The target was a Rieske (2Fe-2S) protein.

Target sequence: MEMEIASTKDIDQGEMLGVEKNGKAIMIANINGTFHAIGSVCTHMGCDLSEGTLTGDRVQCRCHGSVFNVKTGEVVSGPAERPEPSYSLRIDGDKILADL

Starting minibinder: SRRLEKELRHYIRFYNFTKRHYFRLKAIYAERLKNLGKAEDREQAARKLRRLKAKLARFKEDLAEKKAEIERLKRRVAAARAQD

Co-folded model of the target and the binder:
Amino acid sequence: MEMEIASTKDIDQGEMLGVEKNGKAIMIANINGTFHAIGSVCTHMGCDLSEGTLTGDRVQCRCHGSVFNVKTGEVVSGPAERPEPSYSLRIDGDKILADL
Amino acid sequence: SRRLEKELRHYIRFYNFTKRHYFRLKAIYAERLKNLGKAEDREQAARKLRRLKAKLARFKEDLAEKKAEIERLKRRVAAARAQD
């Protein structure tokens, strides 16, 4: 089911935003004007990835320093071992839509 | 001991990375606050500033916690070395 999860106006370049939609915790990153979304619950200990550090296409979890690729959800560096789900986005005007 | 030393190096890098990012965001916050009156949508700009300010507060707390973790790891490394 495709639904609006955020507005592009709320996420400046180089920033990210955490949302909860359809029971899923999702972080949305703006990387040079292109938006990407992955699960926001760090697979190591459950910390909120949207409260971490975004650099380029990578997010570092604030708790233990696991690094994930925000385009794919893959683990770049542990201690996390499992990837995050990745969500395809569609931009319609200012709306960020995801199929959840 | 080698594992502990690797873990210590990881947390030192993590701390330093977090610290650099914190100061970068702090500078961004100061600049955006200075220019708030010039914003096209002033109410939205204010909301974004409040979010950024909250994020800065959390990072500051994180840095203090990580520094304490590093000090604990240093003591463990020292103890492990004393047994060699």
């Amino acid at each position: 089911m495709e639904m609006e999860i955020a507005s592009t106006k709320d996420i400046d370049q180089g920033e990210m935003l955490g949302v909860e939609k359809n029971g899923k915790a999702i972080m949305i990153a703006n990387i040079n004007g292109t938006f990407h979304a992955i699960g926001s619950v760090c697979t190591h200990m459950g910390c909120d990835l949207s409260e971490g550090t975004l650099t380029g296409d990578r997010v570092q979890c604030r708790c233990h320093g696991s690094v994930f690729n925000v385009k794919t959800g893959e683990v770049v560096s542990g201690p996390a071992e499992r990837p995050e789900p990745s969500y395809s986005l569609r931009i319609d005007g200012d709306k960020i839509l995801a199929d959840l | 001991s080698r594992r502990l030393e690797k873990e210590l190096r990881h947390y030192i890098r993590f701390y330093n990375f977090t610290k650099r990012h914190y100061f970068r965001l702090k500078a961004i916050y100061a600049e955006r606050l200075k220019n708030l009156g010039k914003a096209e949508d002033r109410e939205q700009a204010a909301r974004k500033l409040r979010r950024l300010k909250a994020k800065l507060a959390r990072f500051k707390e994180d840095l203090a916690e990580k520094k304490a973790e590093i000090e604990r790891l240093k003591r463990r490394v020292a103890a492990a070395r004393a047994q060699d």

All structures and binding outcomes described here were predicted by computation, and none came from an assay.

The first trial, Tyr11Asp + His21Leu + Arg47Lys + Lys48Arg, made predicted binding deteriorate sharply. Binder Lys48 had formed a salt bridge with target Asp12 and a hydrogen bond to the target Lys9 backbone, while binder His21 had rested against target Thr53. The variant could not be placed reliably on the target, leaving the cause unclear, and the starting design remained the running best.

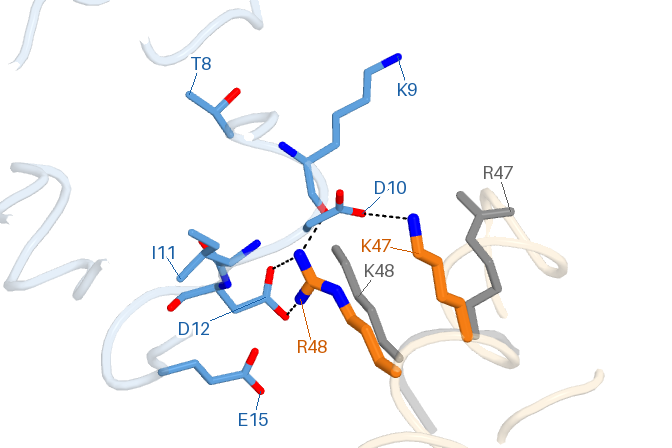
Lys48Arg + Arg47Lys near target Lys9, Asp10 and Asp12, with old side chains in gray, new ones in orange and target residues in blue. Here and below, any dashes link polar atoms that lie close in one sampled model; the description keeps to bonds found in a majority of the models.

Asp62Asn + Lys66Glu was evaluated next and was predicted to bind far more weakly than the running best. Both original residues had held target Arg62, binder Asp62 by a salt bridge and binder Lys66 by a hydrogen bond to its backbone. No dependable complex emerged, perhaps because both attachments were disturbed at once.

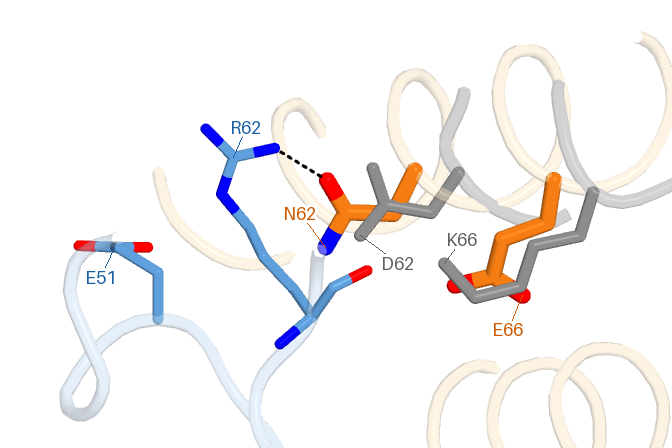
Asp62Asn + Lys66Glu beside target Glu51 and Arg62.

Phe17Ala + His21Lys + Lys38Arg + Gln44Leu in the binder was expected to leave affinity essentially intact. Ala17 gave up the ring's packing against target Thr53, Thr55 and Gln60, and binder Leu44 could not hydrogen-bond to target Asp10. A new bond from binder Lys21 to the target Leu54 backbone may have compensated. The mutations were not retained.

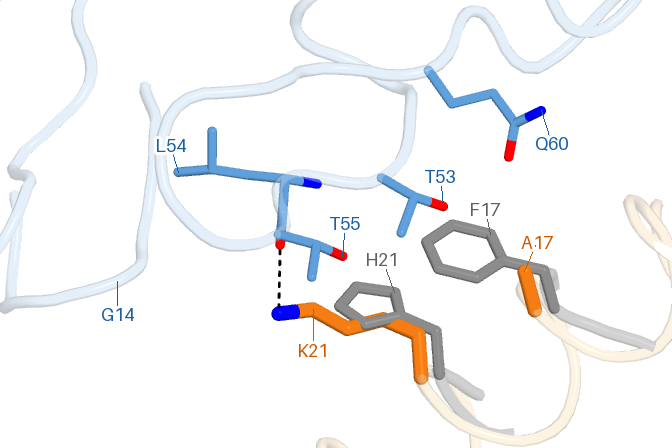
His21Lys + Phe17Ala with target Thr53, Leu54, Thr55 and Gln60.

The computed outcome for Phe14Leu + Gln44Tyr, relative to the running best, was a large loss. Phe14, on the binder's first helix, had lain across target Gln60 and the stretch from Arg62 to Gly65. Leucine probably could not cover that surface, although the model gave no trustworthy arrangement and Gln44Tyr may have contributed.

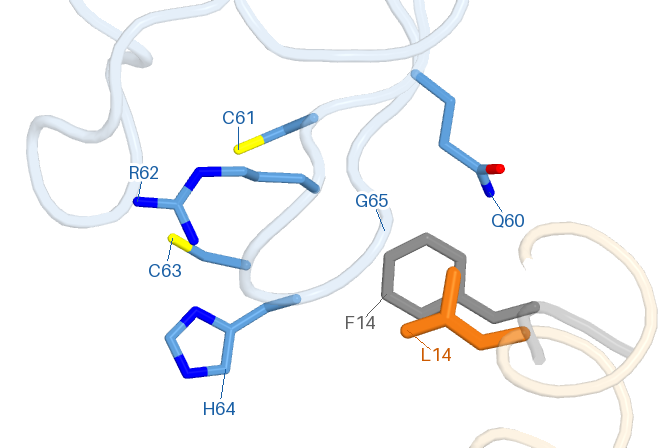
Phe14Leu against target Gln60 through Gly65.

With Phe17Trp + Lys66Arg, the modelled interaction was largely undisturbed. Binder Trp17 added hydrogen bonds to target Thr53 and Gln60, and binder Arg66 reached the target Cys63 backbone, but binder Lys55 lost its bond to target Gly52. The extra contacts brought no clear benefit, and the running best stood.

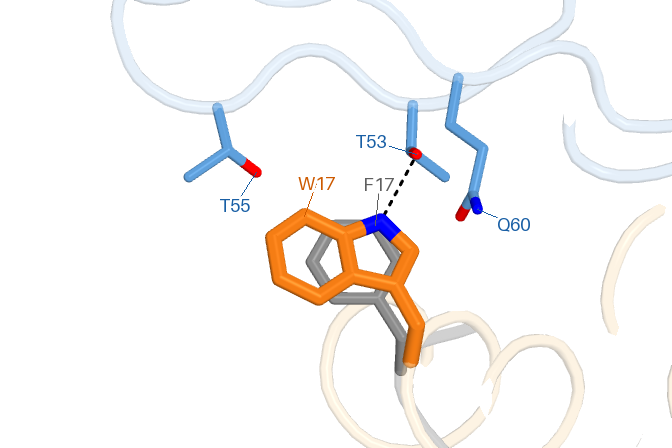
Phe17Trp among target Thr53, Thr55 and Gln60.

The binder bearing Arg58Tyr + Phe59Leu was predicted to engage the target much less tightly than the running best did. On its second helix, Arg58 had paired with target Glu51 and Phe59 had covered target Gly52. Losing a charge and a flat ring together may have released this loop, but the variant's position was too uncertain to tell.

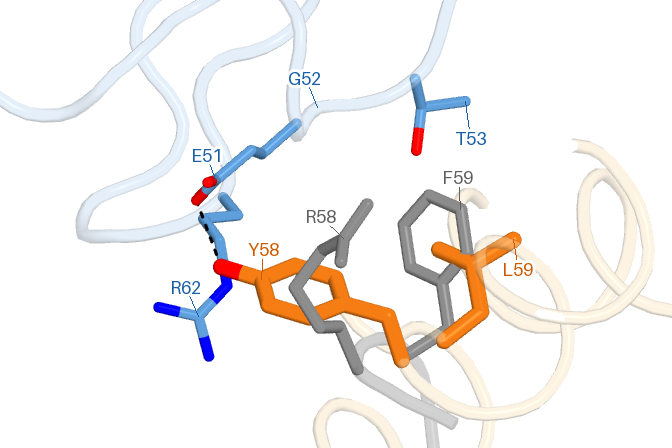
Arg58Tyr + Phe59Leu near target Glu51, Gly52 and Arg62.

For His10Phe + Phe14Tyr + Arg47Phe + Lys55Asn, the result was a steep deterioration in predicted binding. Binder His10 and Lys55 had hydrogen-bonded to the target backbone at His64 and Gly52, respectively. A phenylalanine side chain cannot make such a bond, and asparagine has a shorter reach than lysine, but without a credible complex these explanations remained conjecture.

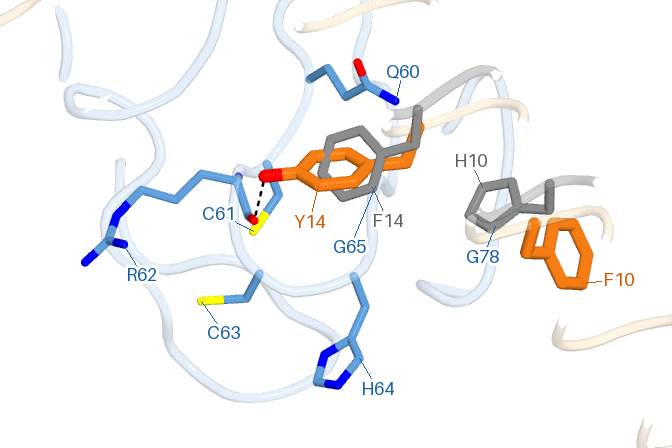
Phe14Tyr + His10Phe alongside target Gln60 through Gly65.

On evaluation, Phe14Leu + Gly37Pro + Gln44Glu + Arg75Ala gave far weaker computed binding than the running best, with no well-defined complex. Besides removing the Phe14 ring, it put a negative charge at binder position 44, where target Asp10 might repel it. Binder Gly37 and Arg75 had made no lasting contact with the target.

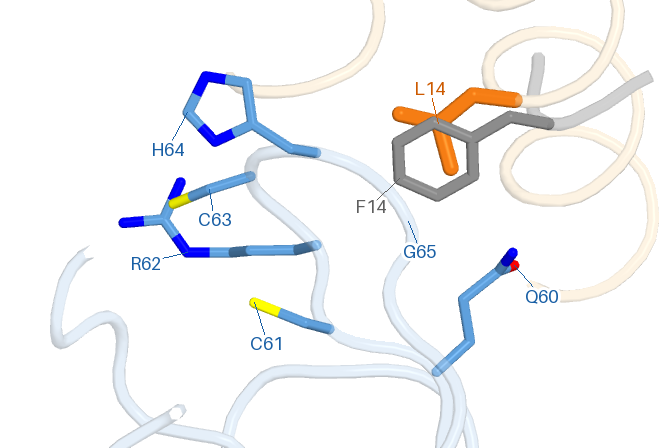
Phe14Leu with target Gln60, Arg62, His64 and Gly65.

Ile28Lys + Gln44Leu was expected to raise affinity for the target. Binder Ile28 had no consistent partner, whereas Lys28 formed a salt bridge with target Glu15. Binder Leu44 stayed against target Lys9 but lost the hydrogen bond to target Asp10. The new charge pair was a plausible cause, though it was not tested alone. This variant became the running best.

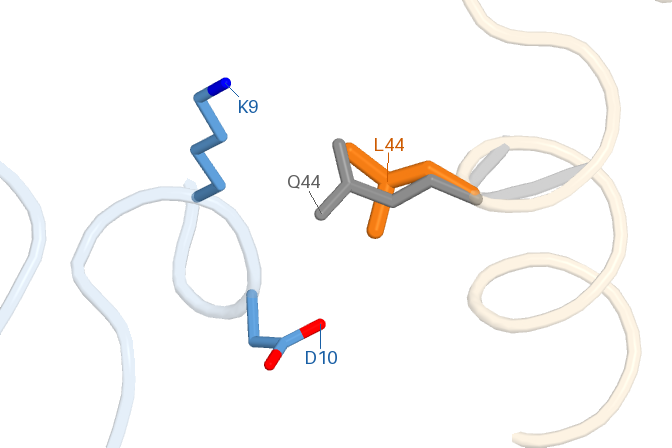
Gln44Leu beside target Lys9 and Asp10.

Compared with that running best, the predicted outcome for Phe14Ile + Arg32His was a loss. Binder Ile14 retained packing only with target His64 and Gly65, and binder His32 lost the salt bridges to target Asp12 and Glu15. Either the reduced coverage or the missing charge could have been responsible.

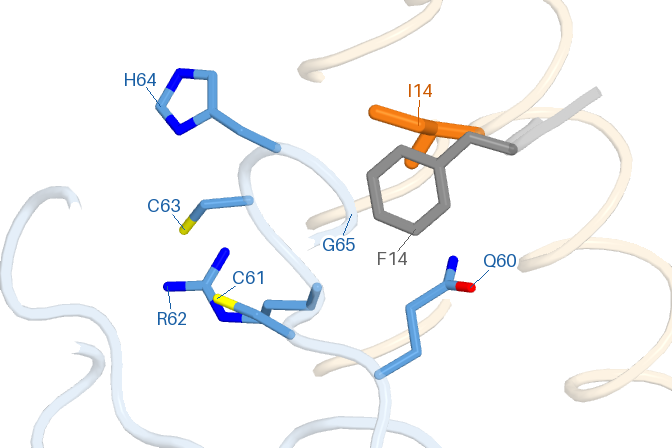
Phe14Ile facing target Gln60 through Gly65.

Lys48Glu + Arg51His + Phe59Ala + Lys66Gln severely undermined the modelled interaction. Binder Lys48 had sat against target Asp10 and Asp12, where glutamate would probably be repelled. The contacts of binder Arg51 with target Leu17 and binder Lys66 with target Arg62 were also at risk, but no reliable structure showed which mattered.

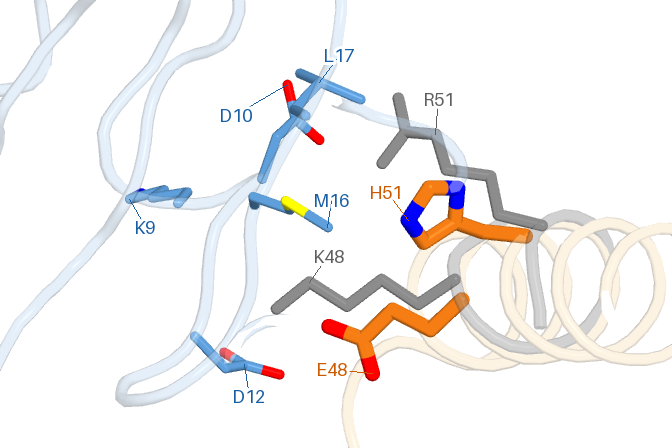
Lys48Glu + Arg51His, superimposed on the earlier design's bound position, near target Asp10, Asp12 and Leu17.

The binder carrying Lys28Arg + Lys48Arg + Phe59Tyr + Lys66Gln was predicted to hold the target far less tightly than the running best did. Both arginines preserved their salt bridges, and binder Tyr59 gained a hydrogen bond to target Thr53. Binder Gln66 lost the bond to the target Arg62 backbone, but the contacts did not readily explain so large a decline.

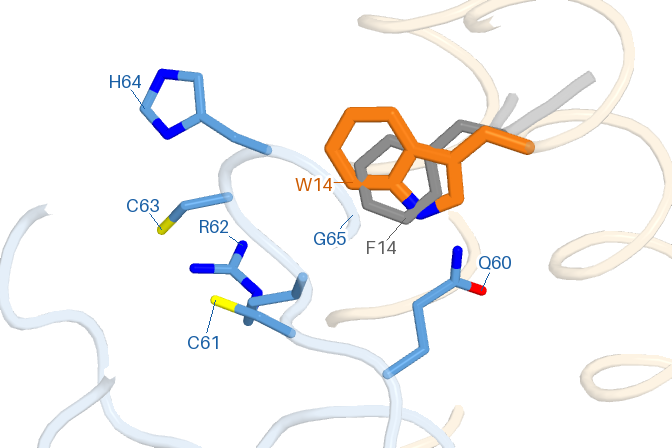
Phe14Trp against target Gln60 through Gly65.

Tested just before that trial, and from the same running best, Phe14Trp + Arg32Lys made predicted binding deteriorate. Binder Trp14 covered the same target residues as phenylalanine, and binder Lys32 kept both salt bridges. Apart from lost packing between binder Arg58 and target Glu51, the contacts offered little explanation.

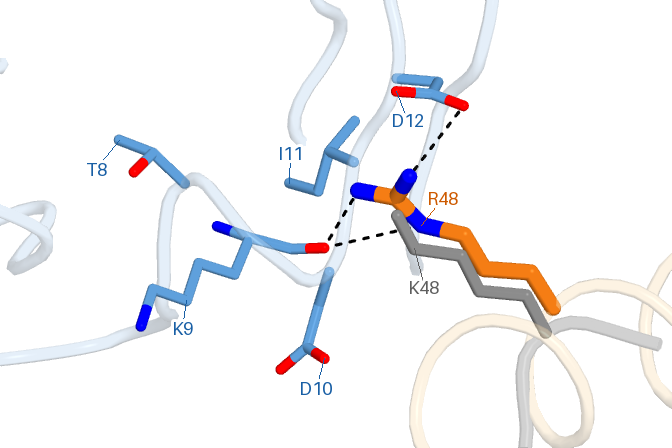
Lys48Arg near target Lys9, Asp10 and Asp12.

Phe59Met + Asp62Asn was evaluated and was predicted to bind more strongly than the running best. Binder Asn62 exchanged the salt bridge with target Arg62 for packing and a hydrogen bond to its backbone, while binder Lys66 shifted to the target Cys63 backbone. Binder Met59 only grazed target Thr53. The rearranged backbone bonds may have suited this loop, which suggested that Asp62Asn alone had not caused the second trial's loss. Both mutations were carried forward.

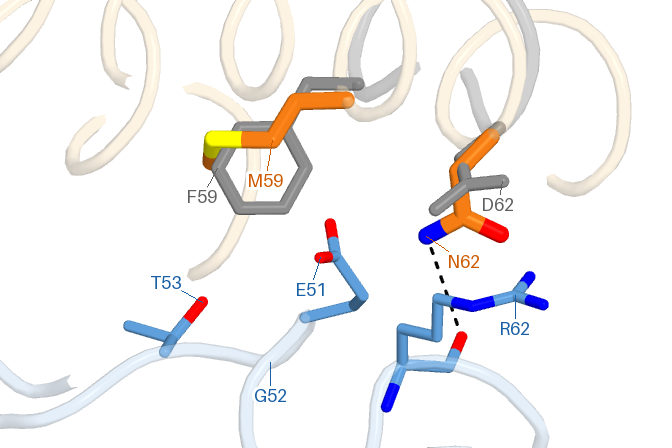
Asp62Asn + Phe59Met with target Gly52, Thr53 and Arg62.

Phe17Tyr + Lys55His was expected to leave affinity about where it stood. Binder Tyr17 traded packing against target Thr53 for a hydrogen bond to target Thr55. Binder His55 engaged target Glu51 in place of the backbone of target Ser50 and Gly52. These exchanges apparently balanced, and neither was kept.

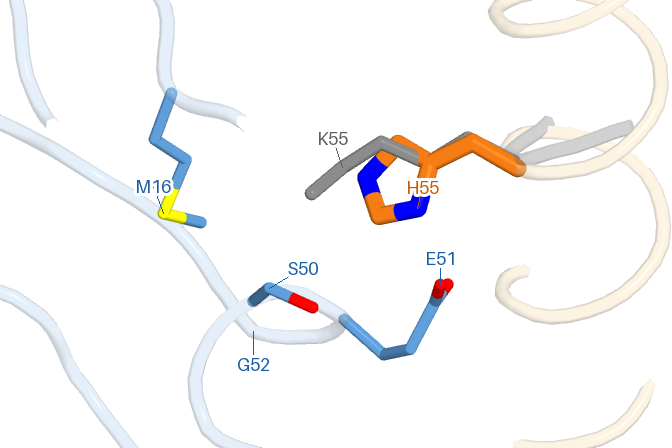
Lys55His beside target Ser50, Glu51 and Gly52.

The computed outcome for His21Tyr + Arg32Lys + Arg58Asn + Met59His, set against the running best, was a gain. Binder Tyr21 extended its packing from target Thr53 to Leu54, and binder His59 lay against target Gly52 and bonded to its backbone. Binder Asn58 replaced a salt bridge with hydrogen bonds to target Glu51 and Arg62, while binder Lys32 kept its charge pairs. Binder Arg24 and Lys28 also gained bonds to the target backbone. A closer fit along target Glu51 to Leu54 may have been the reason, although no mutation was isolated. All four entered the running best.

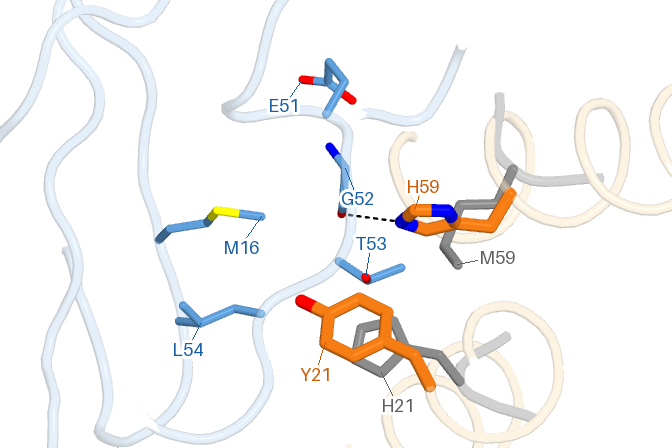
His21Tyr + Met59His along target Glu51 through Leu54.

Leu44Asn + Lys66Glu undermined the predicted interaction. Binder Asn44 gained a hydrogen bond to target Asp10, but binder Glu66 lost the bonds to the backbone of target Arg62 and Cys63. A carboxylate cannot donate to backbone carbonyls, which probably contributed. Binder Lys55 and Asn58 also lost their links to target Glu51.

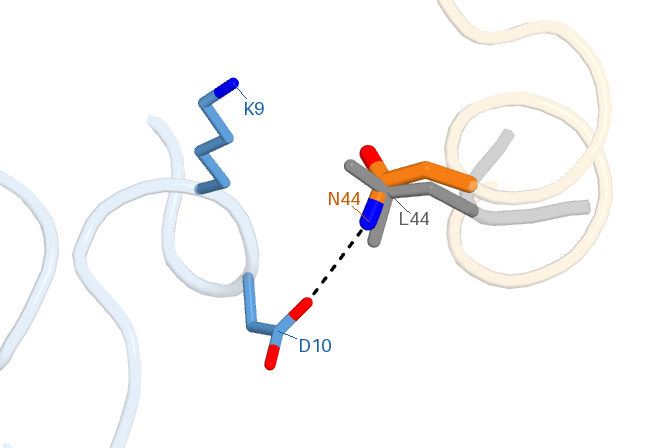
Leu44Asn next to target Lys9 and Asp10.

The binder bearing Phe14Leu + Lys55Glu was modelled as engaging the target far less tightly than the running best did. Binder Leu14 no longer packed against target Arg62, Cys63 or His64. Binder Glu55 lost the bond to the target Ser50 backbone and replaced a salt bridge to target Glu51 with a like charge. Both changes plausibly did harm.

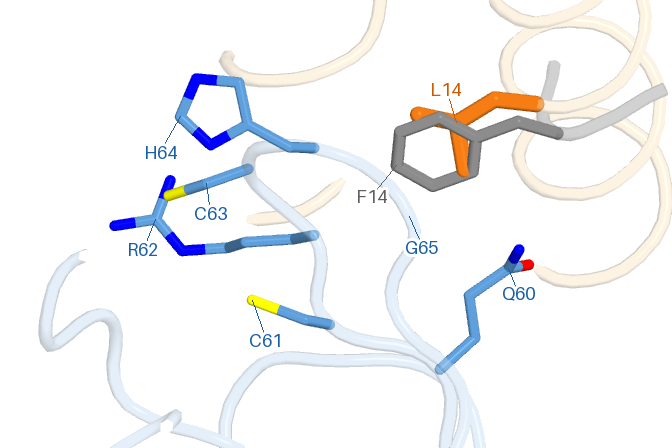
Phe14Leu opposite target Gln60 through Gly65.

For Lys28Arg + Leu44Val + Asn58Ile + Lys66Glu, the result was weaker predicted binding. Binder Arg28 preserved the contacts with target Gln13 and Glu15, but binder Val44 only brushed the target, and binder Ile58 and Glu66 gave up their hydrogen bonds. The lost polar contacts around target Glu51 and Arg62 were a likely cause.

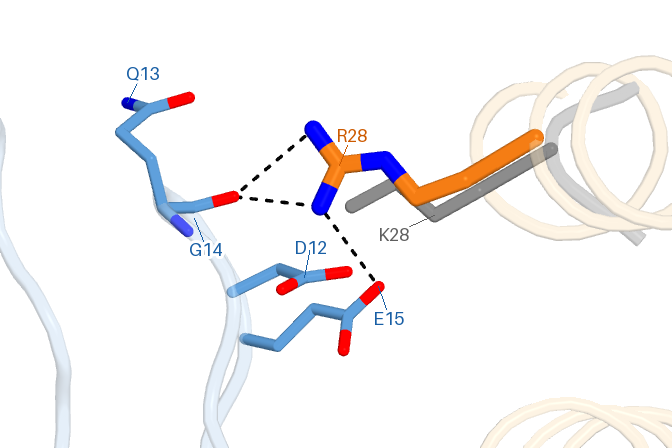
Lys28Arg near target Asp12, Gln13 and Glu15.

The best design overall came from the sixteenth trial and was predicted to bind far better than the starting design. It differed from the start by His21Tyr + Ile28Lys + Arg32Lys + Gln44Leu + Arg58Asn + Phe59His + Asp62Asn.

Final sequence: SRRLEKELRHYIRFYNFTKRYYFRLKAKYAEKLKNLGKAEDRELAARKLRRLKAKLANHKENLAEKKAEIERLKRRVAAARAQD

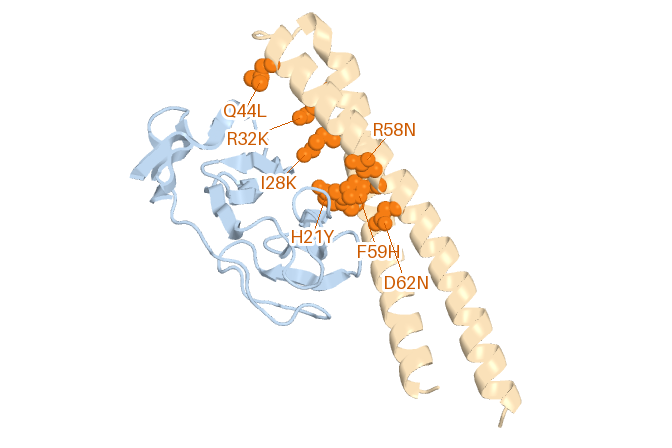
The final complex, with the target in pale blue, the binder in pale orange and side chains that differ from the start as orange spheres.

The predictions favored a binder with phenylalanine at position 14, spread across target Gln60 and Arg62 to Gly65. Every variant that replaced it fared worse, although each also carried other mutations. They favored positive side chains at binder positions 28, 32, 47 and 48, facing target Asp10, Asp12 and Glu15, and lysine at position 55, facing target Glu51. They also favored hydrogen-bond donors for the target's loops: binder Asn58 and His59 at target Glu51 and Gly52, and binder Asn62 and Lys66 (or Arg66) at the backbone of target Arg62 and Cys63. Binder Tyr21 and Leu44 supplied packing in the improved designs, while position 17 tolerated both small and large side chains. The changes to avoid, on this evidence, were replacing binder Phe14, introducing glutamate beside the target's acidic residues, and removing the positive charge at binder position 66.